# A minibinder against a deazaflavin-dependent nitroreductase

A tryptophan sat in a helix near the N terminus of the target, a deazaflavin-dependent nitroreductase family protein from Actinomycetes. It belonged to a site of aromatic rings, charged side chains and loops, which faced a three-helix binder of 76 residues.

Target sequence: MSDQPTPDINDWNARIIAEVRASGGYAAWSSEAEFAAGRPVPPRIPGFGDSRGMPLILVHHTGAKTGRARISPLFYLPVGDSWAVFGTHGGSPHHPAWYRNLMADPQVTVEAGAETVSAVARLTEGAERAQIWAEQTALVPKFADFEVASGRQIPVVLLERAT

Starting binder: MKEEIKKLLATVRELTKQVKESEEAPDELIKKFGKAEKEFKALRKRVKEEAPDSPELYSLLFKVAGAQFDFALAVQ

In silico complex, binder last:
Amino acid sequence: MSDQPTPDINDWNARIIAEVRASGGYAAWSSEAEFAAGRPVPPRIPGFGDSRGMPLILVHHTGAKTGRARISPLFYLPVGDSWAVFGTHGGSPHHPAWYRNLMADPQVTVEAGAETVSAVARLTEGAERAQIWAEQTALVPKFADFEVASGRQIPVVLLERAT
Amino acid sequence: MKEEIKKLLATVRELTKQVKESEEAPDELIKKFGKAEKEFKALRKRVKEEAPDSPELYSLLFKVAGAQFDFALAVQ
């Protein structure tokens, strides 16, 4: 009982995690209906989300520096039975901390919709990376803008089911 | 209300810039953003009640909402 660590979650992530769990995989802070009505809500980004909201998975990972459990709500692209996640960090020149954590300890748990599965993170390279990145940027052109703004190559990490 | 909304916009944009300066957002910046969200909700309500047909004020609110979304993307 006392051996189960509490994830290190800030108030922002706690709110998004609760939304994703309650909705079966969506964050509703950007409402397509409210935006279409001309209300002052975040603009819809082409390819991000639909009438259900912005689809996210929850990735349980281990802090590389602290060893503490972490949960990150991430955008994803389905790739076969796996999930691709992208270290865009909103166009920041820095890789996001979850990327470093996944590279240090690739054993993760993924909450995707109502499903919770063990997965192994793998950095994609070469043609595999190029194909997934091309698909993502075609679906969500803003991801290419993130890469330009960041001044780095965006890591494309594939979360592969453990079994 | 106009100057308050402009000030809020500048605040949210600055918070987003600061979040992008590290691998993850410091708790201090997340707390400041939470306060900005409360202020936005209050200003949005005041505009709806006091100036519901003002294109200028809604345009500014729309800009604040966009800046809040940019912050959310940067926190990932």

Every structure here was computed, and every binding outcome was a prediction from a modeled interface rather than a measurement. Each variant edited the best binder so far, the incumbent, and its edits were carried forward only if it ranked higher.

## The glycine loop and the tryptophans

K20V and G66M came first. Binder K20, in helix 1, had hydrogen-bonded to the backbone of target G90 and lain against S92, while G66 in binder helix 3 had no steady partner. With these edits applied, binding was predicted to weaken. The variant could not be placed reliably, so contacts offered no explanation.

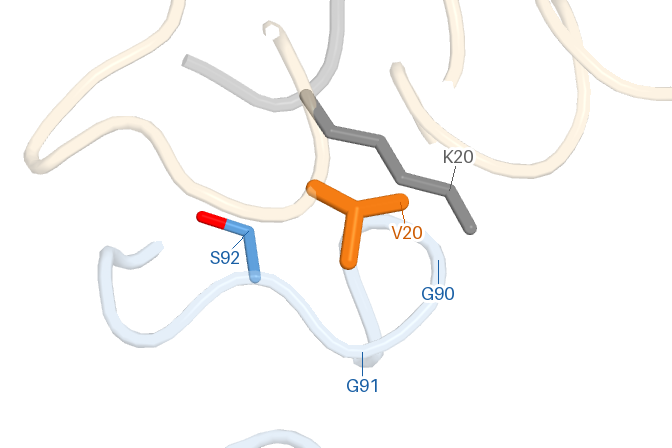
K20V is shown near target G90, G91 and S92, with the old side chain gray, the new one orange and target residues blue. In every panel, a dashed line is a polar contact in that particular model; a bond that most other predictions lack is treated as absent in the text.

I30N changed a helix 2 residue resting on target N10 and W12, and A72F a helix 3 residue touching target W12 and W29. For this pair, the model expected binding to rise sharply, and both edits were kept. Binder N30 made a backbone-to-backbone hydrogen bond with target W12 and touched N13, while binder F72 additionally reached target L56. Either the bond or the extra buried surface might have helped.

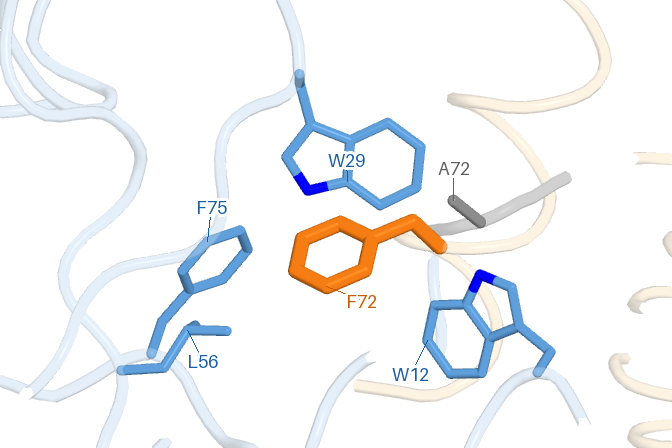
A72F is shown with target W12, W29, L56 and F75.

Y58F and F71A altered helix 3 rings that had touched target P40 and W12, respectively. In the prediction, they seemed not to matter for binding. Binder F58 had no steady partner, but A71 still met target W12, suggesting that a ring at 71 was dispensable.

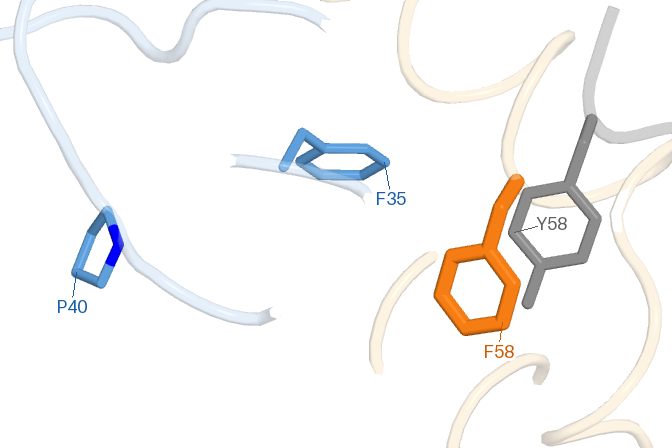
Y58F is shown with target F35 and P40.

## Helix 2 and the binder's C-terminal end

D27Y replaced a helix 2 aspartate salt-bridged to target R70. Alongside it, Q76Y replaced the terminal glutamine, which had hydrogen-bonded to the backbone of target P73 and F75. The computed verdict was strongly detrimental. Binder Y27 only grazed the target, and Y76 traded those bonds for contacts with target W12 and N13, which probably could not repay the polar partnerships lost.

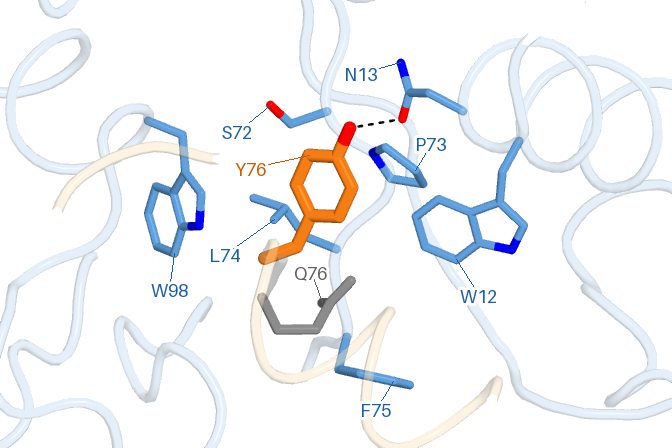
Q76Y is shown with target W12, N13, P73, L74, F75 and W98.

K35R changed a helix 2 lysine that had brushed target N10, and F71R the ring lying on target W12. With both applied, binding was expected to weaken greatly. No dependable pose emerged, so the cost of putting charge beside the tryptophan remained a guess.

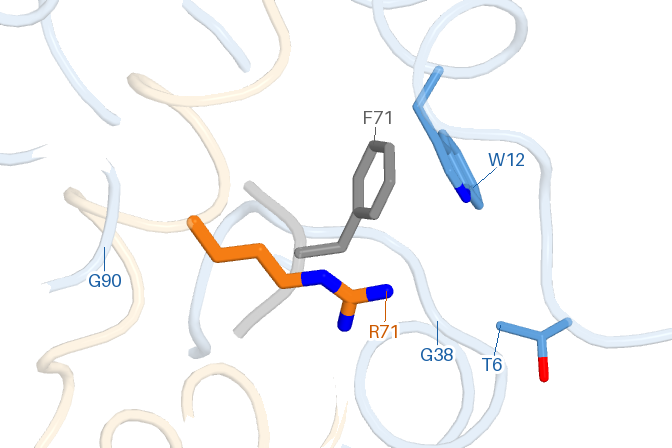
F71R is shown with target T6, W12, G38 and G90.

N30L removed the asparagine at target W12 and N13, while L73M changed a helix 3 leucine seated against target F48 and F146. Here the model expected binding to fall. The binder shifted: L30 lacked the backbone bond to target W12, and M73 touched target F143 in place of F48. Either edit could have disturbed the fit.

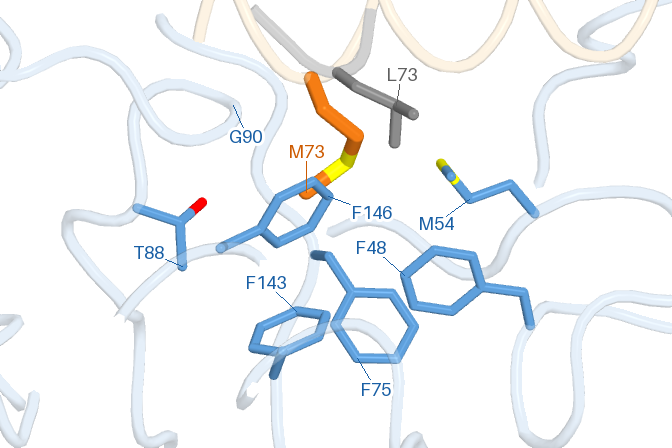
L73M is shown with target F48, G90, F143 and F146.

G34Q added a side chain where helix 2 had skimmed target N10 and W12, and F72L removed the ring touching target W12, W29 and L56. The pair seemed to hurt predicted binding badly. The model found no trustworthy placement, leaving crowding at position 34 as only one possibility.

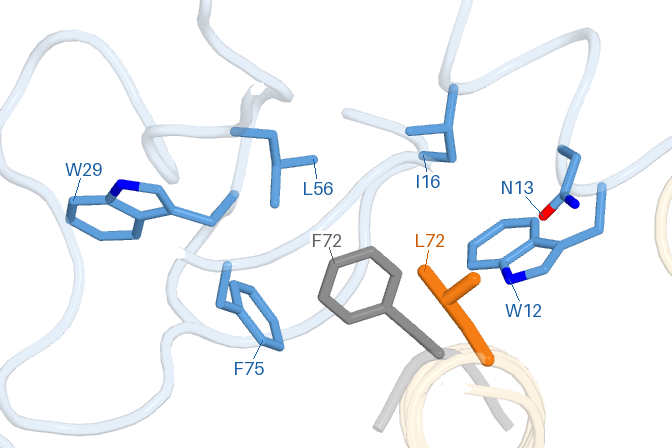
F72L is shown with target W12, W29, L56 and F75.

R44I, tried alone, replaced a helix 2 arginine that had leaned on target P40. The computed verdict was beneficial, and this variant became the incumbent. Binder I44 had no steady contact, although Q68 now reached target W29. A nearby repulsion between binder K48 and target R39 also disappeared, so the benefit may have been indirect.

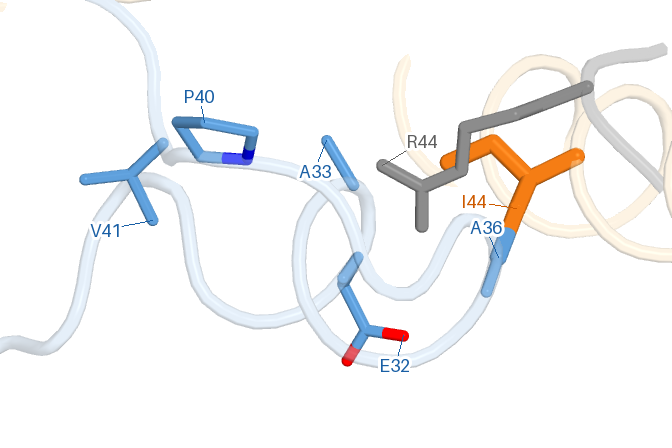
R44I is shown with target E32, A33, A36, P40 and V41.

Q76M removed the amide that bonded to the backbone of target P73 and F75. With it applied, binding was predicted to weaken. Methionine reached target W12 and L56 and kept the main-chain bond to W98, but could not replace the amide's bonds. Satisfying the target's backbone apparently mattered more than extra nonpolar contact.

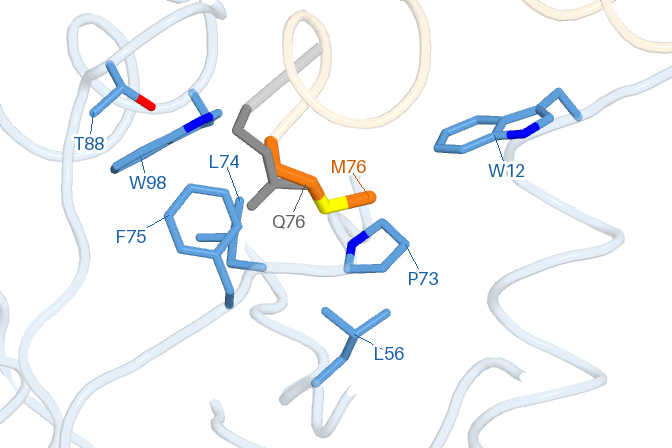
Q76M is shown with target W12, L56, P73, F75 and W98.

## The basic patch and the aromatic cluster

D27K reversed a charge now paired with target R68 and R70, while G34P replaced the glycine skimming target I9, N10 and W12. For these edits, the model expected binding to fall steeply. Binder K27 found no steady partner, and P34 rested on target W12. Repulsion by the arginines and proline's distortion of the helix were both plausible causes.

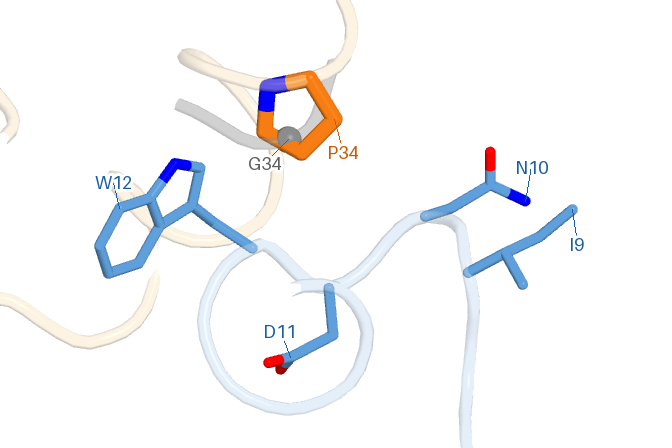
G34P is shown with target I9, N10, D11 and W12.

E23T shortened a residue in the loop after helix 1 that had hydrogen-bonded to target H94. It seemed to make little difference to predicted binding and was not kept. Threonine still touched target H94, and its backbone bonded to target R100, perhaps offsetting the lost bond.

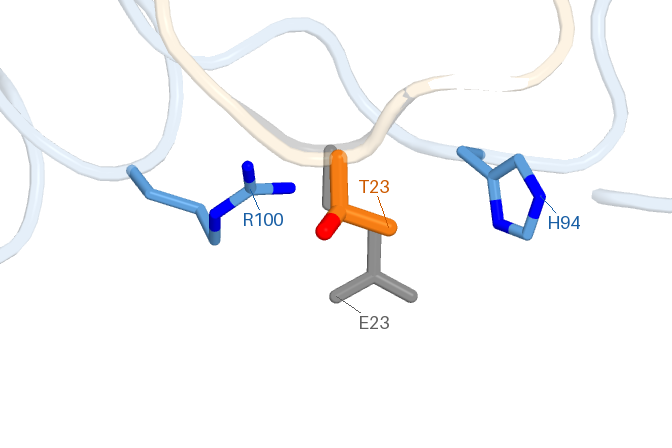
E23T is shown with target H94 and R100.

D27E added one carbon to the side chain bridging target R68 and R70. The modeled verdict was detrimental. Both salt bridges survived, so the contacts did not explain the result. Glutamate's greater flexibility may have made the same pairing costlier to hold.

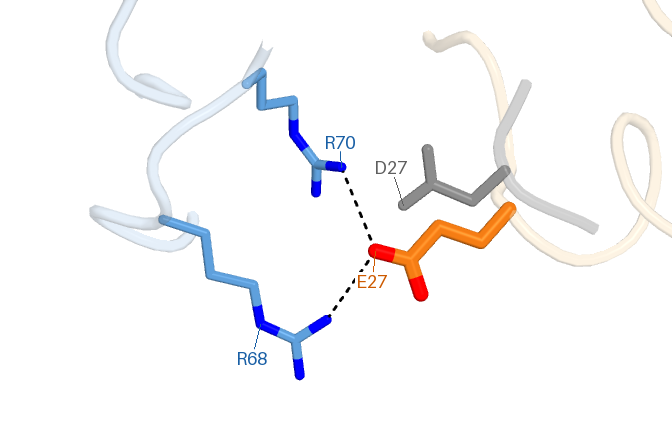
D27E is shown with target R68 and R70.

L73Y enlarged the leucine nestled among target I45, F48, F75 and F146, and Q76M again removed the amide bonded to target P73 and F75. With both applied, binding was predicted to weaken severely. Binder Y73 left target I45 and F48 and reached K142, while M76 lost the bond to target W98 as well as the amide's bonds. Q76M alone had cost less, suggesting that tyrosine fitted this cluster poorly.

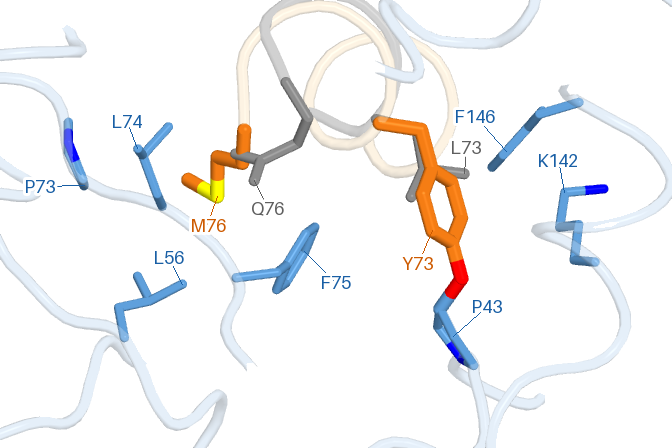
Q76M and L73Y are shown with target L56, P73, F75, K142 and F146.

A25E changed a loop alanine that had just reached target R70 and A97. Its partner, F72A, removed the ring touching target W12, W29, L56 and F75. The model expected binding to rise, and both edits joined the incumbent. Binder E25 salt-bridged to target R70 and hydrogen-bonded to N101, while binder A72 retained both tryptophans. Elsewhere, binder F40, I44 and F62 gained target F35, E34 and E32, respectively. The added acid probably suited the basic patch, and alanine may have let the helices resettle, but neither edit was tested alone.

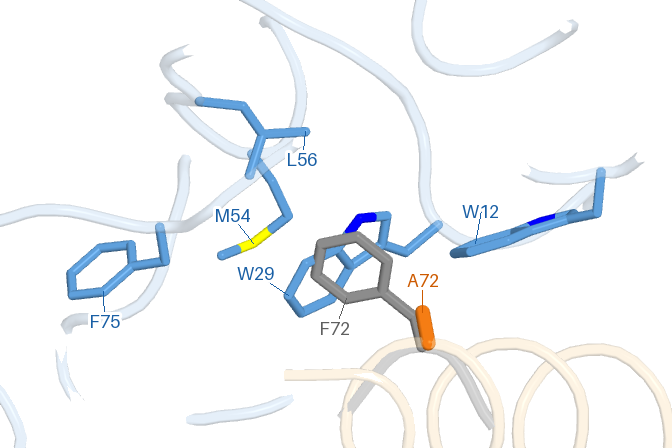
F72A is shown with target W12, W29, M54, L56 and F75.

## The middle of the helical face

E37V and K48A changed helix 2 residues that had, respectively, salt-bridged to target R15 and hydrogen-bonded to the backbone of target E34. They seemed to hurt modeled binding. Binder V37 touched target W12, A48 had no steady partner, and the recently gained contacts with target E32, E34 and F35 vanished. The polar links may have held this face in register.

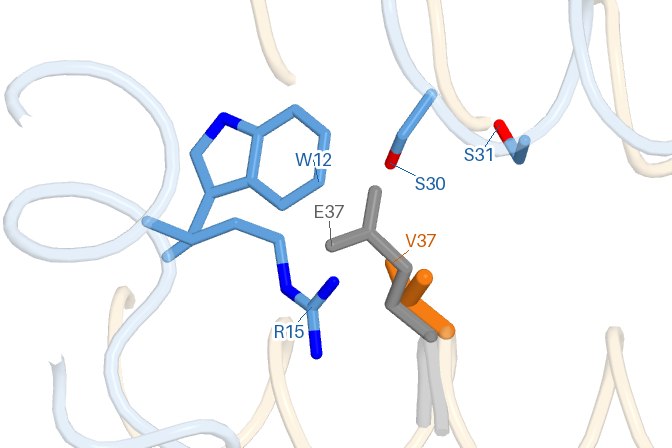
E37V is shown with target W12, R15, S30 and S31.

F33I replaced a helix 2 ring on target W12, and Q68L a helix 3 amide that had touched target S30 and hydrogen-bonded to S31. The computed verdict was detrimental. Binder I33 still met target W12, whereas L68 left the serines and merely brushed that tryptophan. Lost hydrogen bonding was a likely cause, though the missing ring could also have contributed.

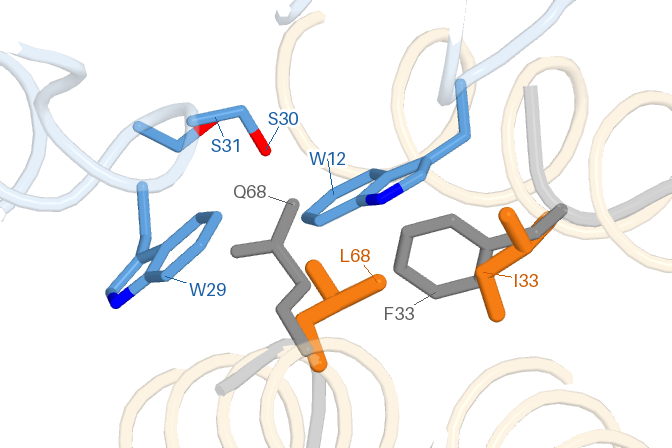
Q68L and F33I are shown with target W12, W29, S30 and S31.

N30Q lengthened the residue whose backbone bonded to target W12, and A65E replaced a helix 3 alanine lying against target E32 and F35. With these applied, binding was expected to weaken. Binder Q30 exchanged its backbone bond for a hydrogen bond to target N10, and binder E65 brought negative charge close to target E32. Repulsion, the exchanged bond or both could have been responsible.

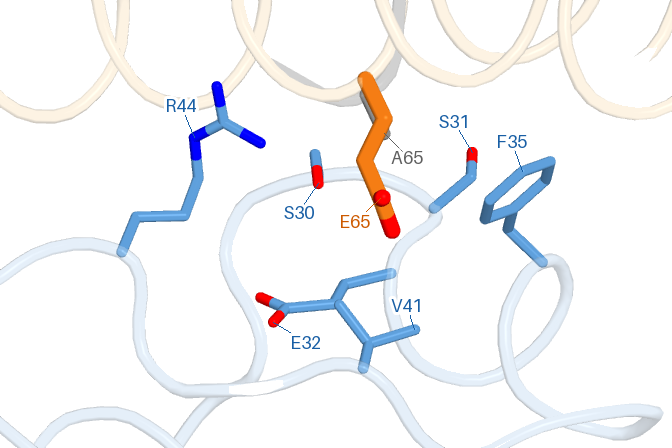
A65E is shown with target S31, E32, F35 and R44.

## The binder's first loop and the tip of helix 3

E25S removed the acid linked to target R70 and N101, while L73H replaced the leucine among target W29, I45, F48 and F146. For this pair, the model expected binding to fall sharply. There was no reliable pose to interpret, though losing a salt bridge and burying a polar ring were both plausible costs.

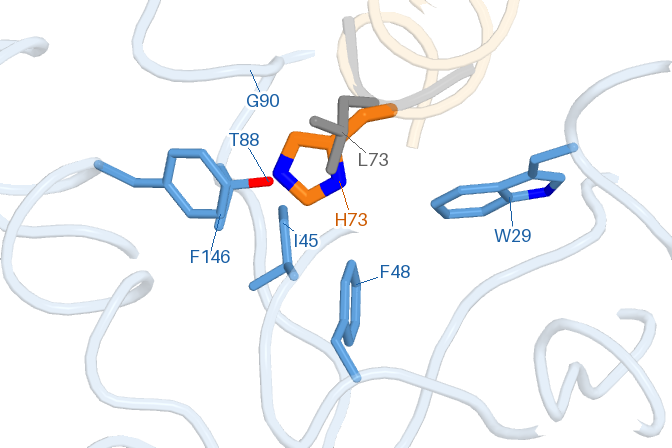
L73H is shown laid onto the incumbent's pose, with target W29, I45, F48, G90 and F146.

## The whole interface

The best design overall came from the A25E and F72A variant, and its sequence was: MKEEIKKLLATVRELTKQVKESEEEPDELNKKFGKAEKEFKALIKRVKEEAPDSPELYSLLFKVAGAQFDFALAVQ

It differed from the start by A25E, I30N and R44I, position 72 having returned to alanine. Its predicted binding was far better than the start's, and its interface was modeled with confidence.

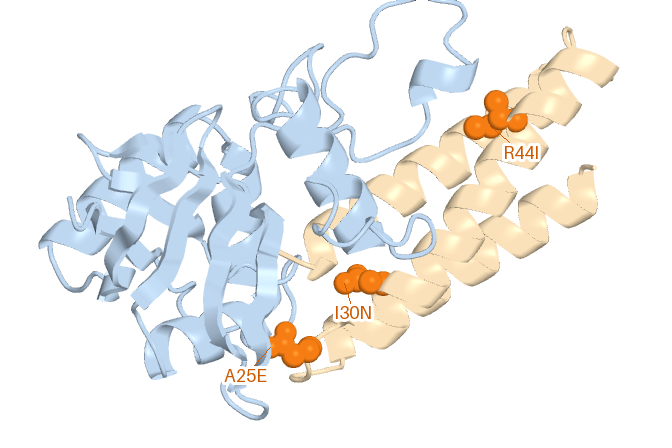
The final complex is shown with the target pale blue, the binder pale orange and side chains that differ from the start as orange spheres.

The predictions favored a nonpolar center surrounded by well-matched polar groups. Binder F33, F71, A72 and V75 gathered around target W12, while binder F69 and L73 covered target W29, I45 and F48. Leucine fared best at 73, although its replacements always came with a second edit. Neither 71 nor 72 appeared to need a ring.

Around that center, the favored binder offered D27 and E25 to target R70, with aspartate preferred to glutamate at 27. It kept Q76 to bond with the target's backbone and carried isoleucine rather than arginine at 44. Paired edits gave more tentative support to binder K20, N30, G34, E37, K48, A65 and Q68.

The predictions argued against trading hydrogen-bonding side chains for nonpolar bulk, most clearly at 76. Less directly, they warned against enlarging G34, placing polar rings at 73, and facing the target's basic patch or its E32 with like charge.